User: The target is a PqqD family protein with this sequence: MEESFKPRISCRFKIRQDIESWIGFFETRGVLTFNEAGAFIAGQMEGGKTIRQIGEAAKDRFPNMEDPMNEVISIAEQLKEAGLFE
The starting design is a 92-residue minibinder: NPNGAFVDGIGFNPAELKREGKGMGPEEYKRVFLESFRRAVRNLLRRAREEGRMTREDVRKQFRAVIRFLRQLVDEDLQRRLWRVLDEVMAE
Where do they meet?

Expert: All structures and binding outcomes here are computed, not measured. Binder residues 6 to 12 run alongside target V31 to N35, pairing through backbone hydrogen bonds, with binder V7 nestled among target L32, F34, I75 and Q78. The binder's first helix begins beside target F25 and E27, and its third lies across target D18, E20 and I23. Each candidate makes substitutions in the template, the best binder so far.

User: Is the R64Y+V66D candidate worth pursuing for binding?

Expert: No, it is predicted to bind far worse. In the template, binder R64 has no stable target contact, and V66 grazes target I23 and V31. The candidate cannot be placed reliably on the target. A charged aspartate beside those hydrophobic residues is a plausible cause, though R64Y may contribute.

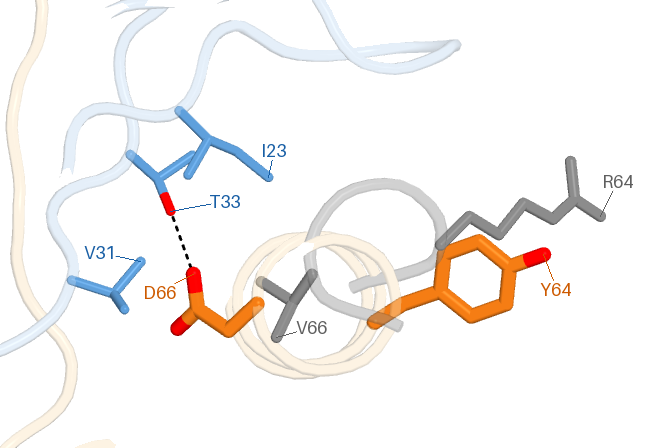
R64Y+V66D near target I23, V31 and T33, with old side chains gray, new ones orange and target residues blue. Here and below, any dashes link polar atoms that lie close in one sampled model; only those that persist from model to model count as bonds in the text.

User: Can F6W+G9Q be regarded as beneficial for engaging the target?

Expert: Yes, the predicted benefit is large, and this becomes the template. Binder W6 keeps phenylalanine's contacts with target N35. Where glycine offered no side chain, binder Q9 now hydrogen bonds to target R29 and rests against target L32, although binder F69 leaves target I23. The glutamine contacts suggest an explanation, but neither substitution is tested alone.

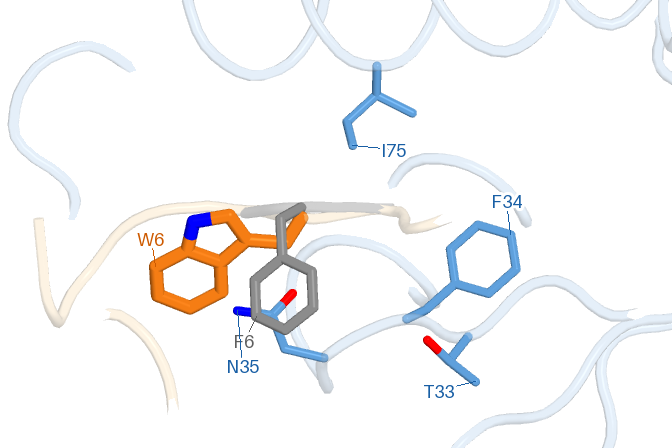
F6W beside target T33, F34, N35 and I75.

User: Is binding impaired by A15L+R19L?

Expert: Yes, predicted binding is severely impaired. In the first helix, binder L15 keeps alanine's contact with target E27 and adds target F25, while position 19 loses its faint touch on E27. Binder Q62 shifts its hydrogen bond from target T33 to the backbone of target F34. Removing a positive charge near a glutamate may outweigh the extra packing.

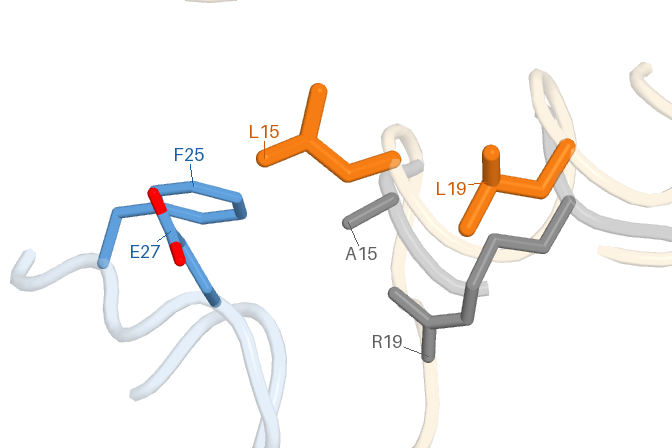
A15L+R19L beside target F25 and E27.

User: Does N1L+V7A compromise recognition of the target?

Expert: Yes, modelled recognition is badly compromised. Binder V7 touches target L32, F34, I75 and Q78, whereas alanine reaches only F34. At the binder's tip, N1L removes a hydrogen bond to target E71. An underfilled hydrophobic pocket is a likely cost, but the two effects are not separated.

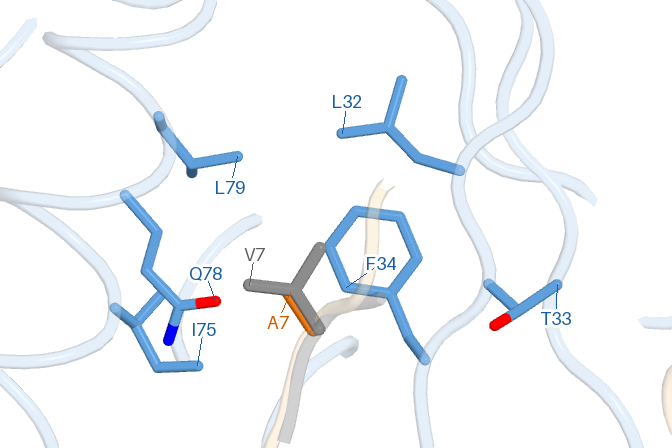
V7A among target L32, F34, I75 and Q78.

User: Is W6R+Q9V worth pursuing?

Expert: No, it is expected to bind much worse. Binder R6 retains tryptophan's contacts with target N35. On the binder strand, V9 still meets target L32 but cannot make glutamine's hydrogen bond to target R29, which hints that a polar group matters there.

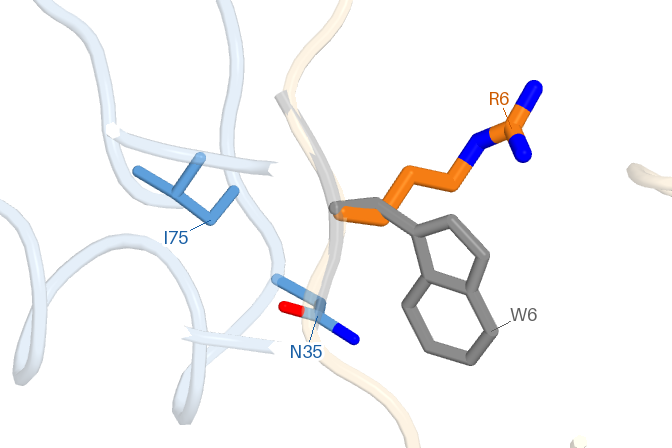
W6R beside target N35 and I75.

User: Can N3E+F12Y+K61L be considered beneficial?

Expert: No, it is predicted to be highly detrimental. All three positions disengage: binder residue 3 from target N64, residue 12 from its backbone pairing with target V31, and residue 61 from target E20 and S21. Leucine cannot replace lysine's salt bridge to E20, but with such widespread losses no single substitution can be blamed.

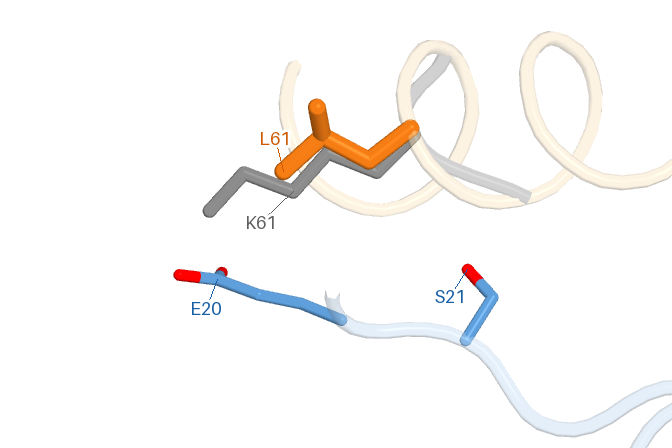
K61L beside target E20 and S21.

User: Is binding impaired by N3Q+A65K?

Expert: Yes, computed binding falls sharply. Binder A65 fits against target D18 and I23. Lysine there reaches target E20, S21 and I23, but the salt bridges from binder K61 and R68 to target E20 and D18 disappear. The long, positive side chain may displace its like-charged neighbours on the third helix. N3Q also gives up contact with target N64.

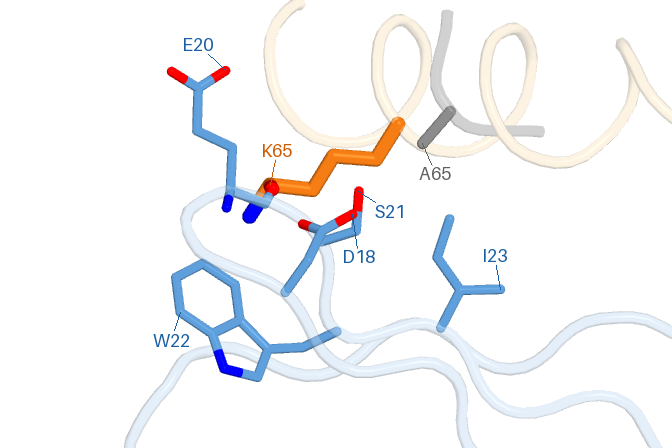
A65K among target D18, E20, S21 and I23.

User: Does D8N+L73F+Q79E compromise recognition?

Expert: No, predicted recognition improves, and all three substitutions enter the template. Binder N8 keeps aspartate's backbone pairing with target T33, and helical positions 73 and 79 have no lasting target contact before or after. Binder F69 gains packing against target V31, but the contacts otherwise leave the improvement unexplained.

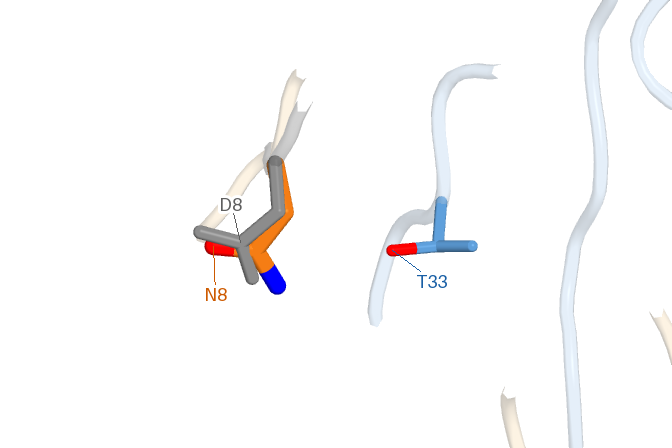
D8N beside target T33.

User: Is the A65L+F69L candidate worth pursuing?

Expert: No, it is modelled as binding far worse. Binder F69 covers target I23, F25 and V31, while leucine only skims that area. Binder L65 adds target S21 to alanine's contacts, but binder K61 loses its hydrogen bond there. Reduced hydrophobic coverage and crowding at position 65 could both contribute.

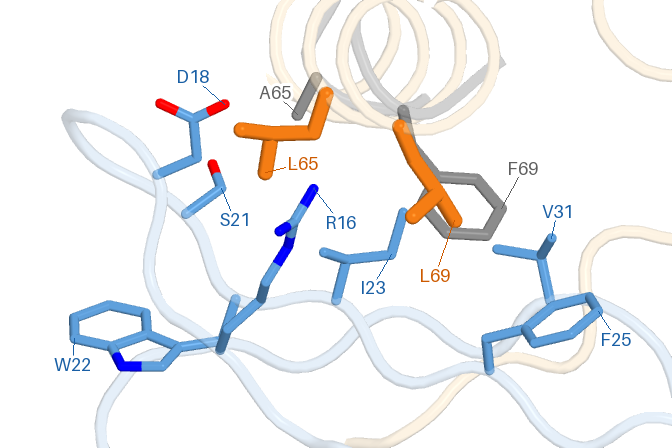
A65L+F69L near target D18, S21, I23, F25 and V31.

User: Can A5L+F69Q be regarded as beneficial for engagement?

Expert: No, the predicted effect is strongly detrimental. In the template, binder A5 tucks against target A37 and I75, and binder F69 lies on the hydrophobic patch around target F25. No dependable bound arrangement emerges for the candidate. Leucine may be too large for the first site, or glutamine too polar for the second.

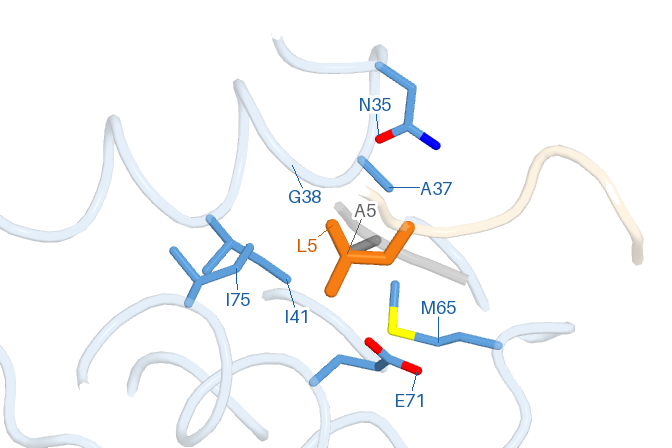
A5L near target N35, A37, E71 and I75.

User: Is binding impaired by V7L+F12H?

Expert: Yes, heavily, according to the prediction. Binder V7 occupies the pocket by target F34 and I75, and binder F12 pairs with the backbone of target V31, but their replacements cannot be positioned with confidence. Leucine is still hydrophobic, so any harm from it probably reflects size or shape. The histidine could also be responsible.

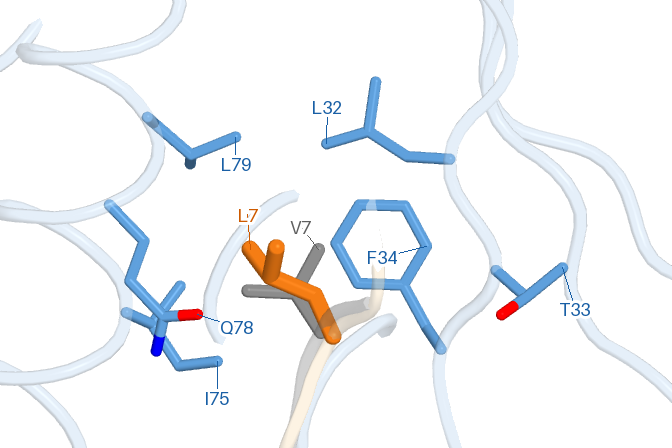
V7L among target L32, F34, I75 and Q78.

User: Does I10L+K22E compromise recognition of the target?

Expert: No, modelled recognition improves, making this the template. Binder L10 keeps isoleucine's backbone bond and packing with target V31 and also reaches target T33, to which binder N8 gains a hydrogen bond. Leucine may fit this strand surface better. Binder position 22 makes no steady contact in either form, though an indirect effect of its charge reversal remains possible.

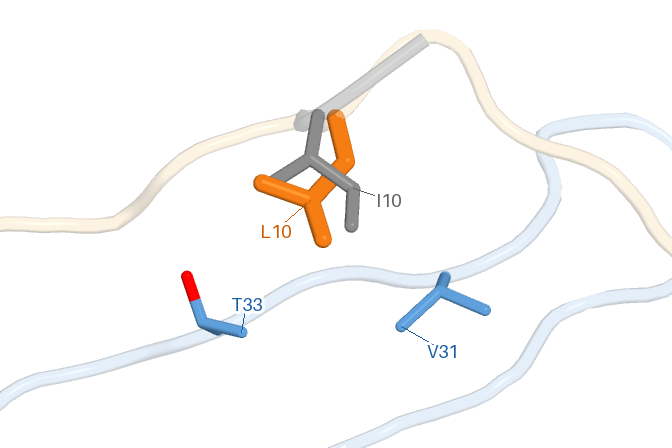
I10L beside target V31 and T33.

User: Is W6Y+P14W+R68K worth pursuing for binding?

Expert: No, its predicted binding is much weaker. Binder P14 sits against target F25 and V31, whereas tryptophan hardly reaches V31. Binder K68 fails to keep arginine's salt bridge to target D18, and binder Y6 lacks the contact that W6 makes with target F34 in this template. Binder Q9 and R19 also lose polar contacts, suggesting a broader shift of the interface.

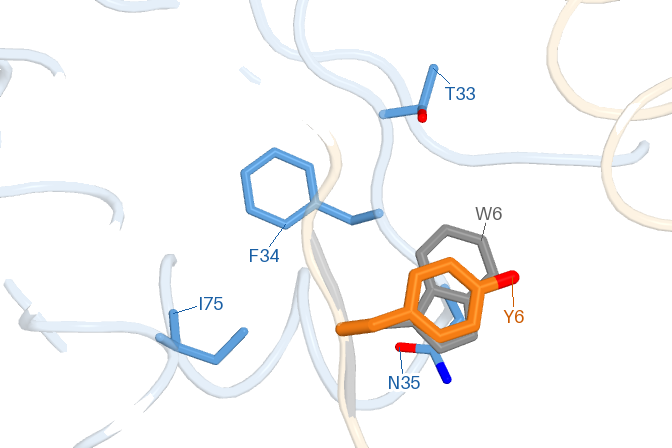
W6Y beside target T33, F34, N35 and I75.

User: Can V7Y+N13M be counted as beneficial?

Expert: No, it is computed to be very detrimental, and there is no trustworthy model of the complex. Tyrosine may overfill the pocket that holds binder V7. Methionine also lacks the amide of binder N13, a loop residue that hydrogen bonds to the backbone of target E27 and touches target G30.

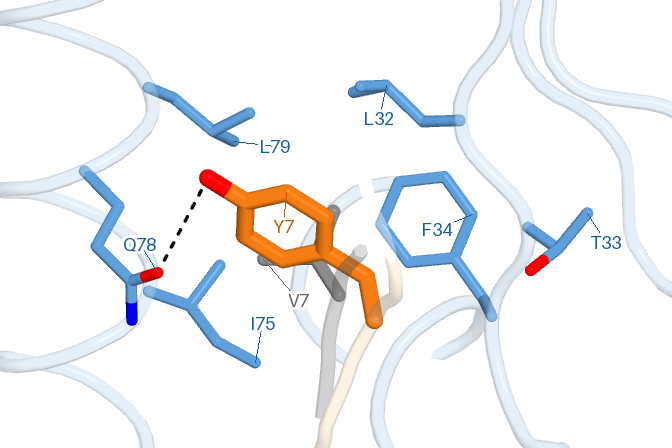
V7Y among target L32, F34, I75 and Q78.

User: Is binding impaired by N1L+W6Y?

Expert: No, predicted binding is roughly preserved, and the template stays. Binder L1 loses asparagine's hydrogen bond, here to target E66. Binder Y6 gives up target F34 but keeps the backbone bonds to target N35. Both losses seem affordable, which points toward V7A and P14W+R68K in the earlier candidates sharing these substitutions.

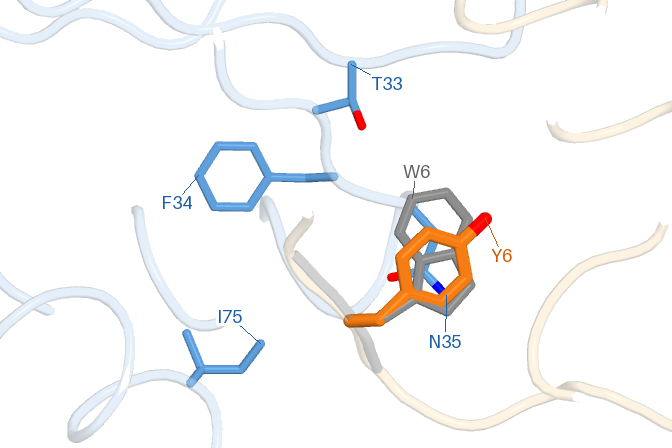
W6Y near target F34 and N35.

User: Does N3P+W6R compromise recognition?

Expert: No, modelled recognition is essentially unaffected, so the template is unchanged. Binder P3 trades asparagine's contact with target N64 for a light brush with target M65 and E66. Binder R6 loses target F34 but holds target N35, so this position seems to work mainly through its backbone. That makes Q9V the likelier problem in W6R+Q9V, although the template differs.

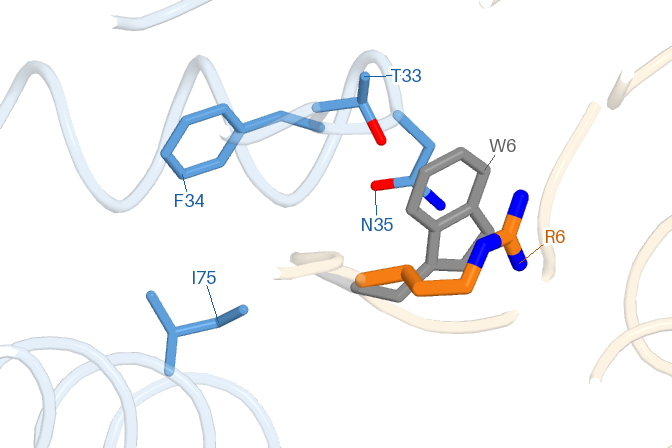
W6R beside target T33, F34, N35 and I75.

User: Is the V7T+R68K candidate worth pursuing?

Expert: No, it is expected to bind far worse. Binder T7 hydrogen bonds to the backbone of target T33 but loses valine's contact with target L32. Binder Q9 also lets go of target R29 and E81. Since binder K68 keeps the salt bridge to target D18 this time, a hydroxyl in the hydrophobic pocket is a reasonable suspect, though R68K is not cleared.

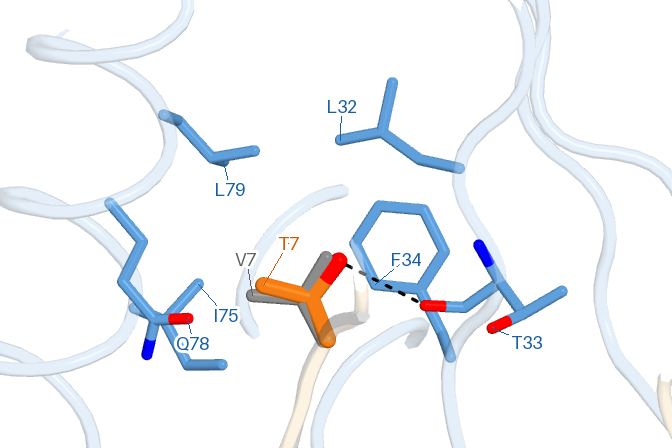
V7T among target L32, T33, F34, I75 and Q78.

User: Can L10E+F73R be regarded as beneficial?

Expert: No, the predicted loss is large. Binder E10 loses both leucine's backbone bond to target V31 and its packing against target V31 and T33. Binder R73 just grazes target F25, where phenylalanine made no stable contact. Charge probably suits this largely nonpolar surface poorly, and either substitution might also disturb the binder's fold.

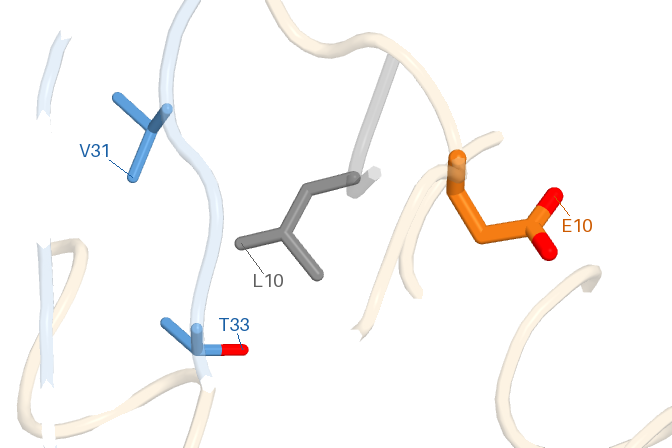
L10E beside target V31 and T33.

User: Which design is best overall, and what does this target want?

Expert: The best carries F6W+D8N+G9Q+I10L+K22E+L73F+Q79E. It is predicted to bind far better than the start, with a confidently modelled interface.
Its sequence is: NPNGAWVNQLGFNPAELKREGEGMGPEEYKRVFLESFRRAVRNLLRRAREEGRMTREDVRKQFRAVIRFLRQFVDEDLERRLWRVLDEVMAE

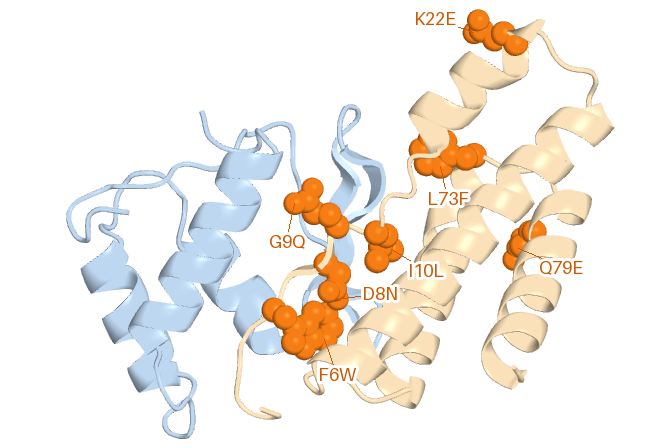
The final complex, with the target pale blue, the binder pale orange and side chains that differ from the start as orange spheres.

The predictions favor a binder whose backbone at positions 6, 8, 10 and 12 pairs with target N35, T33 and V31. Side-chain preferences are inferences, since every candidate combines substitutions. Along this stretch, the favored pattern is valine at 7 for the pocket by target F34 and I75, glutamine at 9 to reach target R29 and E81, and leucine at 10 over target V31 and T33. Asparagine at 8 adds a hydrogen bond to target T33.

On the helices, the predictions favor proline at 14 and phenylalanine at 69 against target F25 and V31. They also favor a small residue at 65, and positive charges at 19, 61 and 68 facing target E27, E20 and D18, respectively.

Binder positions 1, 3 and 6 appear to tolerate some variety. The changes to avoid are smaller, larger or polar residues at 7, negative charge at 10 or 66, added bulk at 5, 14 or 65, and loss of the aromatic ring at 69.